The starting design was an 88-residue helical minibinder that sat with its first and fourth helices against a helical patch on the target, a cytidyltransferase-like domain-containing protein from Bacteroidales.

Target sequence: MLCFMDKKDILSKKILGGVAYDRMVAFWNFKSRSVVALYGTFDVFHPSVFEFISFAAEMGQELVVGVKPDADVKREKGEEFPVYTQGQRAAMVSAHQLVSAVHICDEGIDEFLRRTKPSVAVCCAHTSDADKKALEVVKEWNGRVKIFTDSTAGNDDIITKYK

Starting binder: SLKLLRVRKLFEIAIKRLFDVGHDYGKDPKKAKRESEIVALEVFKRAGYGILADVLIKRFREAKSYDEAMDKILDNLEDLVELGVRSN

Computed backbone of the complex, before any changes:
């Protein structure tokens, strides 16, 4: 029957892998839309993660969020991680209204960036040194790397204010 | 040119709808094909670009899968735009 009637299917339209992702990138290029990319784990959704995504969305016309696959998170952080599966993490990210697409990066960060060719890649203080270095590949097509400044100190100041 | 902008806009509309068709009906190839033909007629034929509608319908009829048809359309998109501009 019609999966369109299931509200979860509205969000699943944003989660694109394989050739379907490449088609969306081609369509953005046809529309001459600038593309911004994020890359990360997006496991436990702290309020600063929402601000990070919102900041990135302002840097271009289409925002794609690259989500690390479970295997890569386990290798990097240990077997207790991730707390949520890549499907759950992708679904959570896809719910942000300003996210255009979510891609689970089984191919790794380098190929994700090369197949996307974003004009802006955004990272934050919590992005690993290896991932920050990998983001520099965007310079091959004149892209830029931008850094989101975590507003946690500001949030702590706000909480202190209301005590 | 105005013709180019119009044809490009028609393709933007059509491709978005074709993504939705592939997502919504990808498990039912016959239905996906019928829905893609409706997109071609509603977007291109009604706008006076019957040649583009015919080309798209042929691509979906001849393709081995919906994915193959979409790949061919997107790989040749600028050529299809040029066809639309020239055919008027």
């Amino acid at each position: 029957m019609l999966c369109f009637m299931d509200k979860k299917d509205i969000l699943s339209k944003k989660i694109l892998g394989g050739v379907a992702y490449d088609r969306m990138v081609a369509f953005w290029n046809f529309k001459s839309r600038s593309v911004v990319a994020l890359y990360g784990t997006f496991d436990v959704f702290h309020p600063s993660v929402f601000e990070f995504i919102s900041f990135a969305a302002e840097m271009g016309q289409e925002l794609v969020v690259g989500v690390k696959p479970d295997a890569d998170v386990k290798r990097e952080k240990g077997e207790e991680f991730p707390v949520y599966t890549q499907g759950q993490r992708a679904a959570m990210v896809s719910a942000h209204q300003l996210v255009s697409a979510v891609h689970i990066c089984d191919e790794g960060i380098d190929e994700f960036l090369r197949r996307t060719k974003p004009s802006v890649a955004v990272c934050c203080a919590h992005t690993s040194d290896a991932d920050k270095k990998a983001l520099e590949v965007v310079k091959e097509w004149n892209g830029r790397v931008k850094i989101f400044t975590d507003s946690t100190a500001g949030n702590d100041d706000i909480i202190t204010k209301y005590k | 040119s105005l013709k180019l902008l119009r044809v490009r806009k028609l393709f933007e509309i059509a491709i978005k709808r074709l993504f939705d068709v592939g997502h919504d009906y990808g498990k039912d190839p016959k239905k996906a094909k019928r829905e893609s033909e409706i997109v071609a007629l509603e977007v291109f034929k009604r706008a006076g670009y019957g040649i583009l509608a015919d080309v798209l319908i042929k691509r979906f009829r001849e393709a081995k899968s919906y994915d193959e048809a979409m790949d061919k359309i997107l790989d040749n998109l600028e050529d299809l735009v040029e066809l639309g501009v020239r055919s008027n």

Binder helix 1 ran along the patch, with R8, F11 and E12 on the target's F30, then I15, K16 and F19 on its F27, and D20 and H23 at a polar edge around its K13. From helix 4, D67, M70, D71 and L74 surrounded the target's R23, while L77 and V81 met its F30. All structures and changes in binding here were computed, not measured. Each edit was made on the best design so far, called the parent.

Trial 1 was L74F, and the predicted effect was negative. The binder's leucine had rested against target R23, and with phenylalanine there the complex could not be modelled with confidence. The larger ring may have been hard to accommodate in this parent, so leucine stayed.

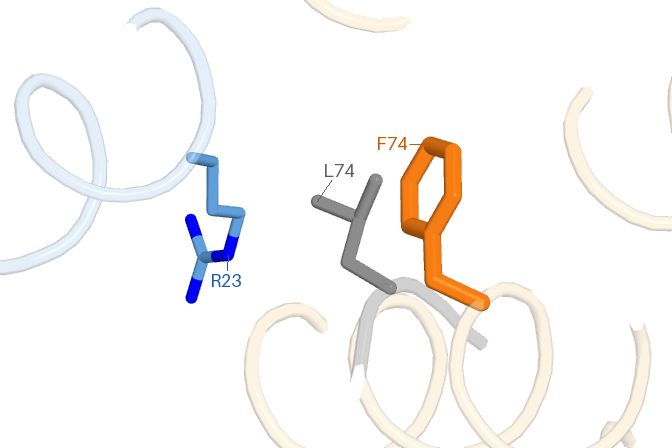
L74F overlaid on the parent's pose beside target R23, with the old side chain in gray, the new one in orange and target residues in blue. The close-ups each come from a single predicted structure, whose polar contacts are dashed; a bond that most other predictions lack is treated as absent in the text.

Trial 2, D24Q in helix 1, had a negative predicted effect. The aspartate only grazed target K13, yet the glutamine variant had no dependable placement. Its charge may have helped near that lysine even without close contact.

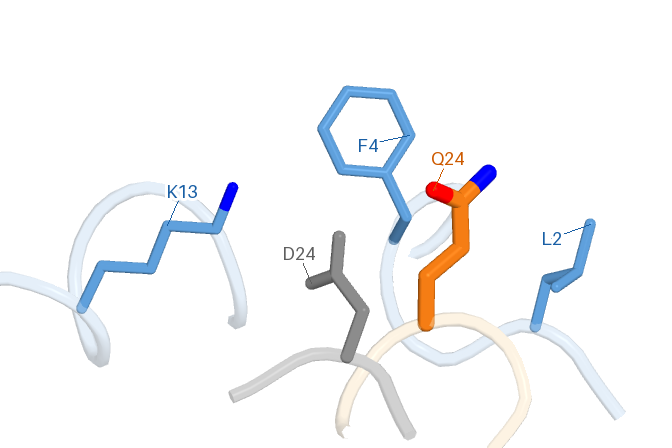
D24Q overlaid on the parent's pose, with target L2, F4 and K13.

For H23F, in trial 3, the predicted effect was negative. The histidine had lain against target D9 and K13 and hydrogen-bonded to S12, whereas the variant's position was uncertain. Phenylalanine keeps a flat ring but cannot make that bond, which probably suited this polar edge poorly.

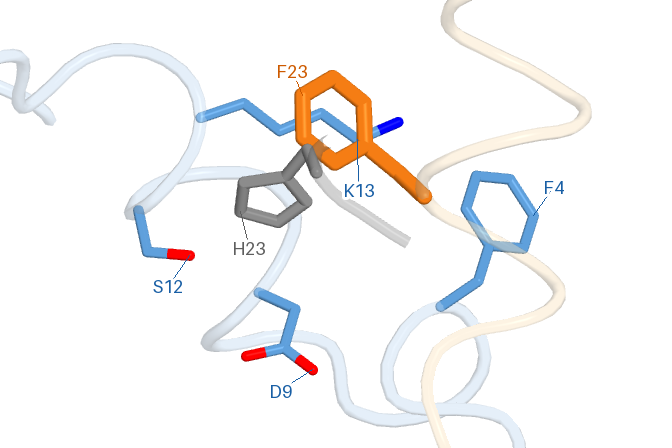
H23F overlaid on the parent's pose, with target F4, D9, S12 and K13.

Trial 4 introduced K16E, with a positive predicted effect. Glutamate stayed against target F27, as lysine had, and added a salt bridge to target K31. Both side chains have a hydrocarbon stem that can rest on a ring, so the likely gain came from putting a negative tip near the target's lysine. This variant became the parent.

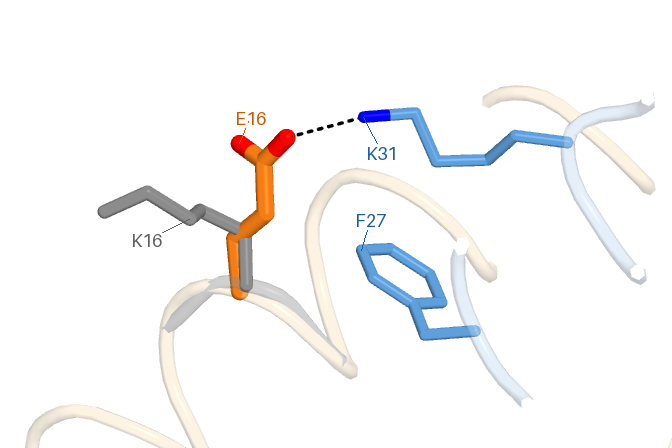
K16E with target F27 and K31.

In trial 5, L74F was made on the K16E parent, and the predicted effect was strongly negative. Replacing the leucine that touched target R23 again left no trustworthy model of the complex. The new charge on helix 1 had evidently not made the ring acceptable on helix 4.

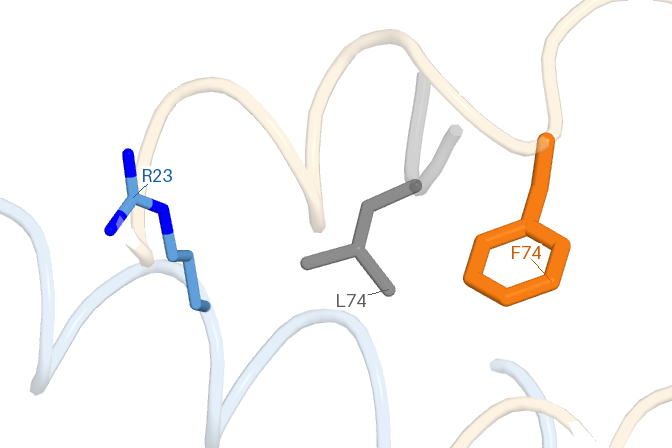
L74F overlaid on the parent's pose, next to target R23.

F19E, in trial 6, had a large negative predicted effect. The binder's phenylalanine had spanned target R23, M24 and F27 in the middle of the patch, and no clear binding mode emerged with glutamate. An acid near arginine can look attractive, but here it probably sacrificed broad nonpolar packing and put a charge where water would be excluded.

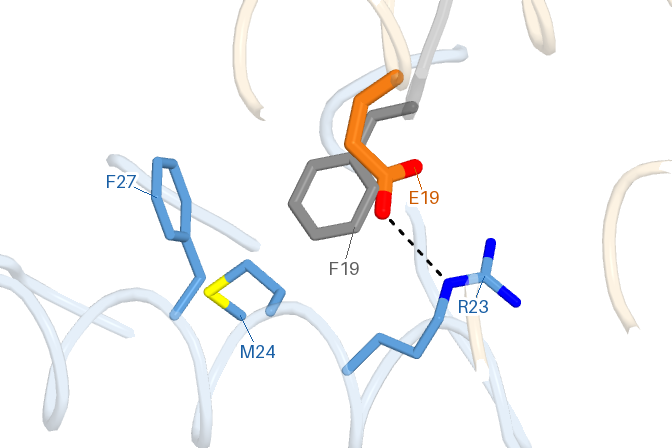
F19E with target R23, M24 and F27.

Trial 7 tested I15Y, and the predicted effect was strongly negative. Isoleucine had sat against target F27, while the tyrosine variant could not be placed reliably. A long ring ending in a hydroxyl may have been too bulky or too polar for that space.

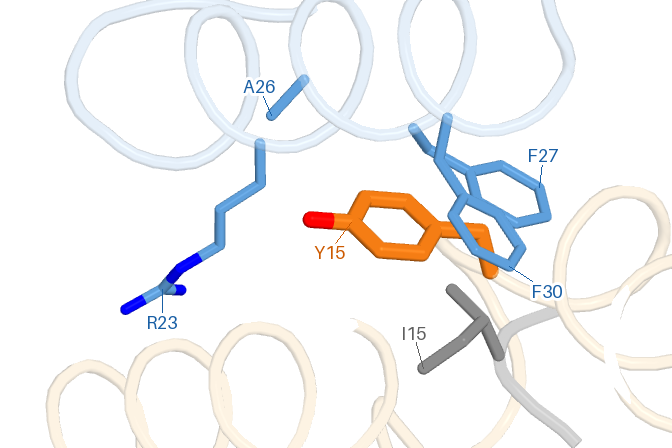
I15Y overlaid on the parent's pose, with target R23, A26, F27 and F30.

The predicted effect of R8L, trial 8, was negative. Arginine had both leaned on target F30 and hydrogen-bonded to its backbone, and leucine kept only the packing. Elsewhere, binder F11 and E78 lost touch with target F30, binder E16 left target F27, and binder D24 came near the like-charged target D9. Binder E12 gained a salt bridge to target K31 and binder L77 reached target F27, but apparently these did not compensate. The missing hydrogen bond was a plausible cause, though hard to separate from the other shifts.

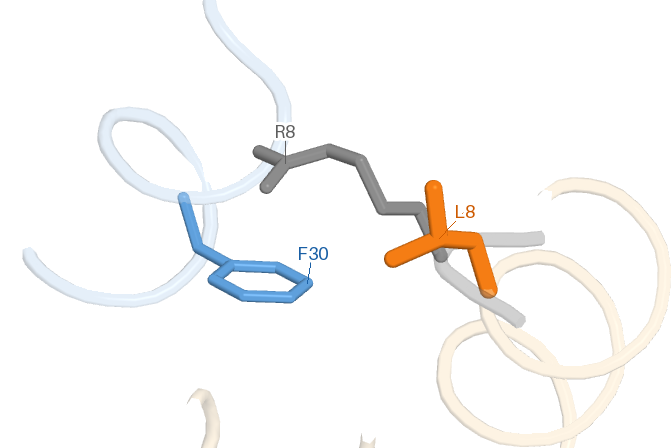
R8L with target F30.

Trial 9 was E68D, whose predicted effect was strongly negative. This helix 4 glutamate had no persistent contact with the target, yet shortening it left the bound arrangement uncertain. The contacts do not explain that. One possibility is that aspartate, a poorer helix former, unsettled the stretch facing target R23.

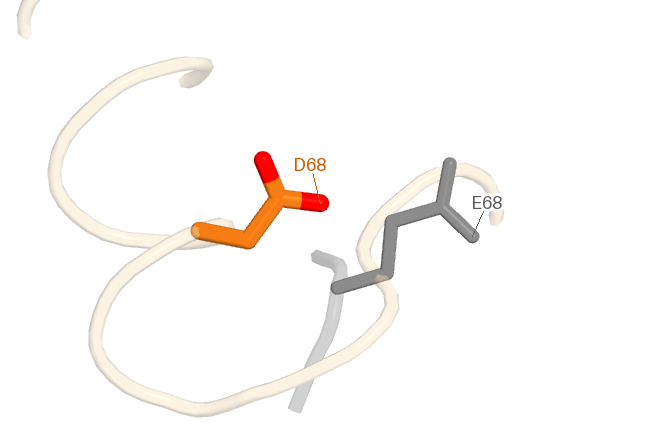
E68D overlaid on the parent's pose, with no target residue near enough to draw.

With R8Y, trial 10 gave a large negative predicted effect. No convincing complex was modelled once tyrosine replaced the arginine on target F30. An aromatic neighbor does not guarantee stacking, and the rigid ring probably could not reproduce arginine's flexible reach to the target backbone.

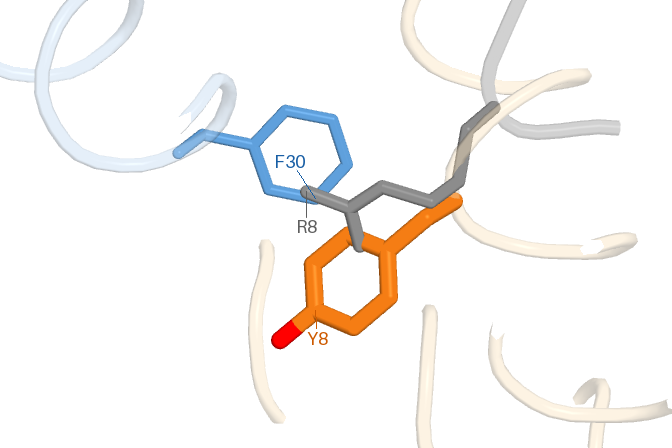
R8Y with target F30.

Trial 11 made R59I in helix 3, and the predicted effect was positive. Neither residue had a persistent contact with the target, and the salt bridge from binder E16 to target K31 disappeared, so the contacts offer no explanation. Isoleucine may have changed the binder's own packing, or removing a positive charge may have helped against a basic patch. The result also suggested that the E16 bridge was dispensable. The parent now carried K16E and R59I.

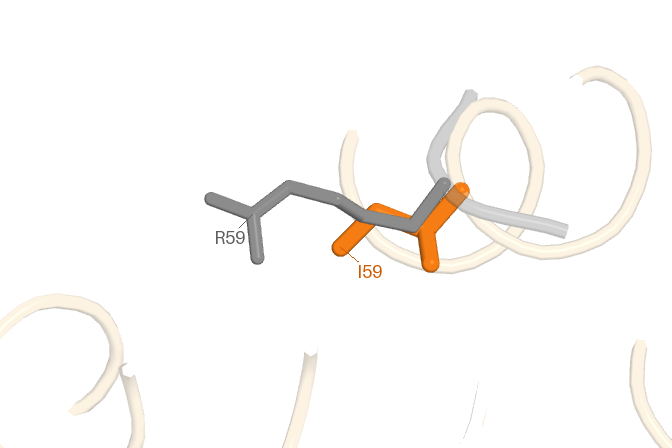
R59I, with no target residue near enough to draw.

D67F followed in trial 12, with a strongly negative predicted effect. Aspartate had held target R23 through a salt bridge, a backbone hydrogen bond and packing. Phenylalanine kept only the packing, and binder M70 lost its contact with the same arginine. A ring at this position appeared to be a poor substitute for those polar interactions.

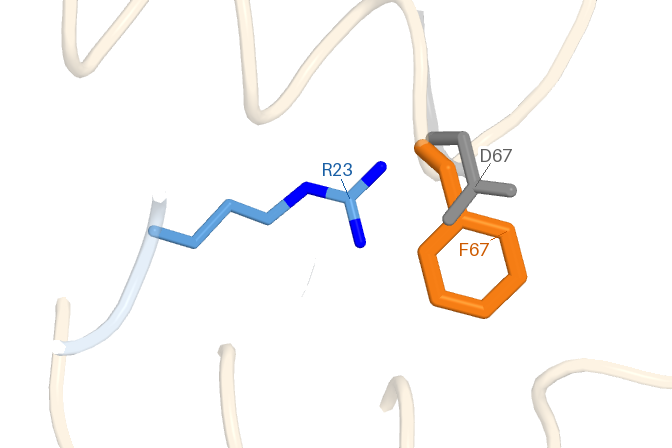
D67F with target R23.

In trial 13, the predicted effect of D20Y was strongly negative. The aspartate had formed a salt bridge with target K13, and the tyrosine variant lacked a well-defined bound position. Lost charge pairing was a likely reason, though added bulk could also have contributed.

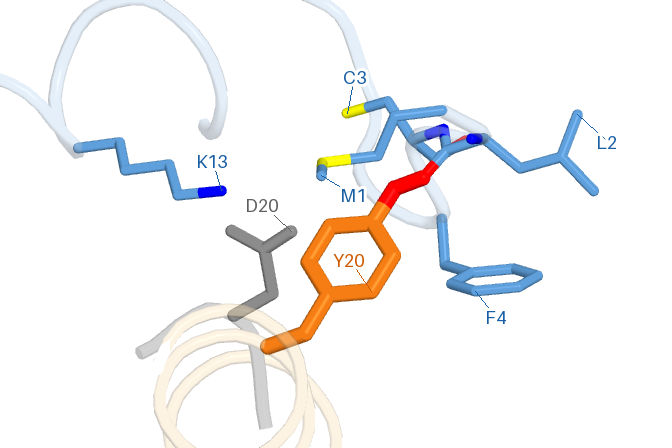
D20Y with target M1, L2, C3, F4 and K13.

Trial 14, L74T, gave a negative predicted effect. Threonine still touched target R23, as leucine had, so the contacts alone do not account for it. Being smaller, more polar and less favorable in a helix, it may have made a poorer version of the same contact.

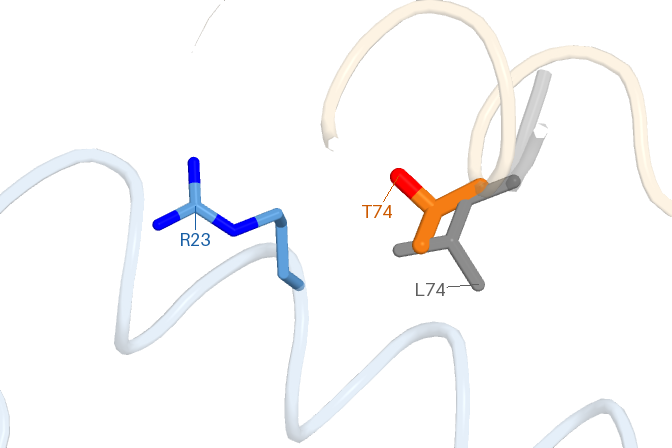
L74T with target R23.

For D71E in trial 15, the predicted effect was negative. Aspartate had been salt-bridged to target R23, but glutamate made no lasting contact with the target. Binder D67 also lost its backbone hydrogen bond and packing with that arginine. Since the charge was unchanged, the extra methylene probably upset a closely fitted arrangement.

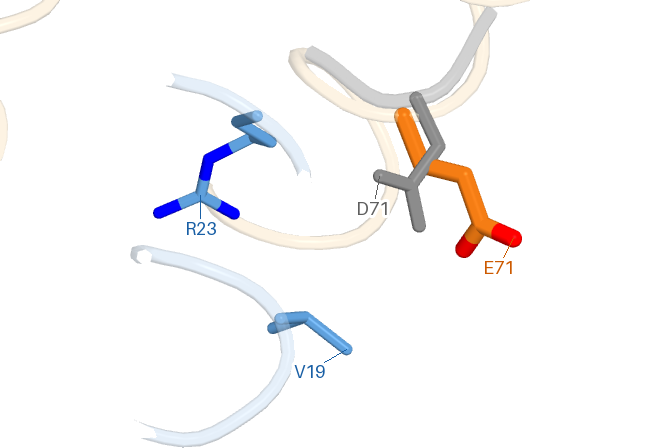
D71E with target V19 and R23.

Trial 16 tried I15A, and the predicted effect was strongly negative. Without the isoleucine against target F27, the binder could not be positioned with confidence. Alanine likely left a gap. Taken with I15Y, this suggested a position suited to a medium-sized hydrophobic side chain.

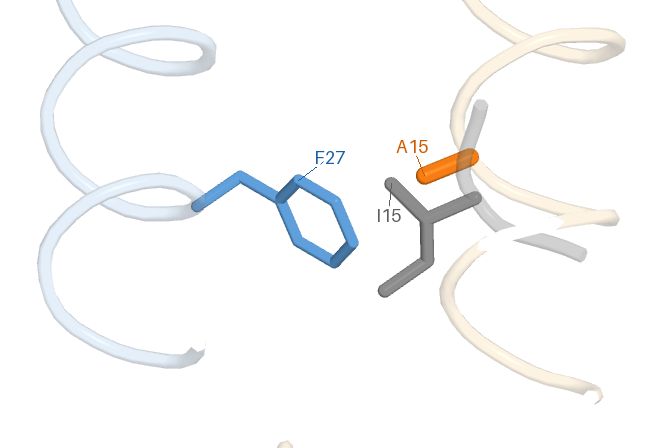
I15A with target F27.

In trial 17, L74F was made on the parent carrying K16E and R59I, and the predicted effect was strongly positive. Where leucine had touched only target R23, phenylalanine reached A26 and F27 as well. Binder D67 stopped packing against R23 but kept its salt bridge and backbone hydrogen bond. The wider nonpolar contact plausibly supplied the gain, and the edit was kept. However, the same edit had hurt in trials 1 and 5, and only R59I distinguished this parent from that of trial 5. The ring's benefit therefore seemed to depend on that edit outside the interface, perhaps through a shift in how the binder's helices packed, although the contacts reveal no mechanism.

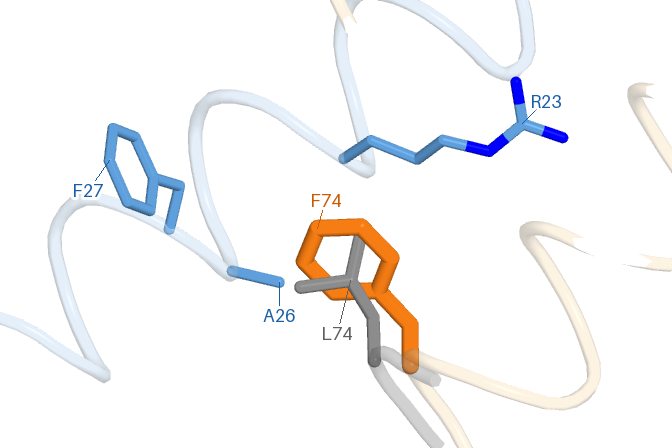
L74F with target R23, A26 and F27.

The best design overall combined K16E, R59I and L74F. Its predicted binding was far better than that of the starting design, and its interface was modelled with confidence.

Final binder: SLKLLRVRKLFEIAIERLFDVGHDYGKDPKKAKRESEIVALEVFKRAGYGILADVLIKIFREAKSYDEAMDKIFDNLEDLVELGVRSN

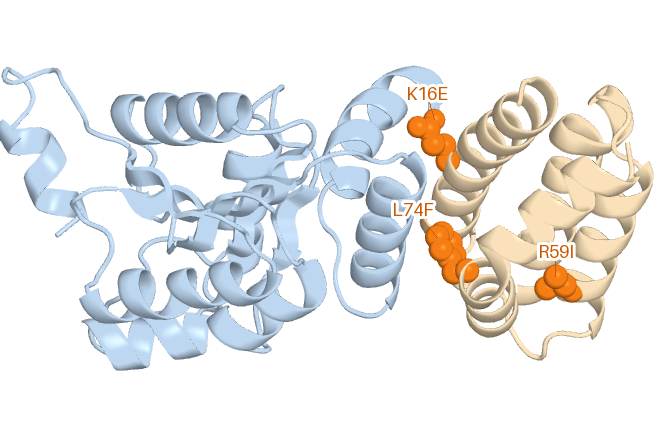
The whole final complex, with the target in pale blue, the binder in pale orange and the side chains changed by K16E, R59I and L74F as orange spheres.

For this target, the predictions favored a hydrophobic center with well-matched polar contacts around it. The center called for a medium aliphatic residue at binder position 15 and an aromatic one at 19, both against target F27. Phenylalanine at binder position 74 extended that surface across target R23, A26 and F27, but was favored only with I59 present. Binder F11, E12, L77 and V81 covered target F30 and binder M70 met R23, though none of these was edited.

Around that center, the predictions favored short acids at binder positions 67 and 71 for target R23, aspartate at 20 for target K13, histidine at 23 for target S12, and arginine at 8 for the backbone of target F30. Glutamate was preferred to lysine at binder position 16. The changes to avoid were putting a charge at 19, greatly enlarging or shrinking 15, putting a small polar residue at 74, and trading the polar anchors for rings or purely hydrophobic side chains. Even the mild-looking D24Q, E68D and D71E lowered predicted binding, so close chemical similarity was no guarantee of a safe edit.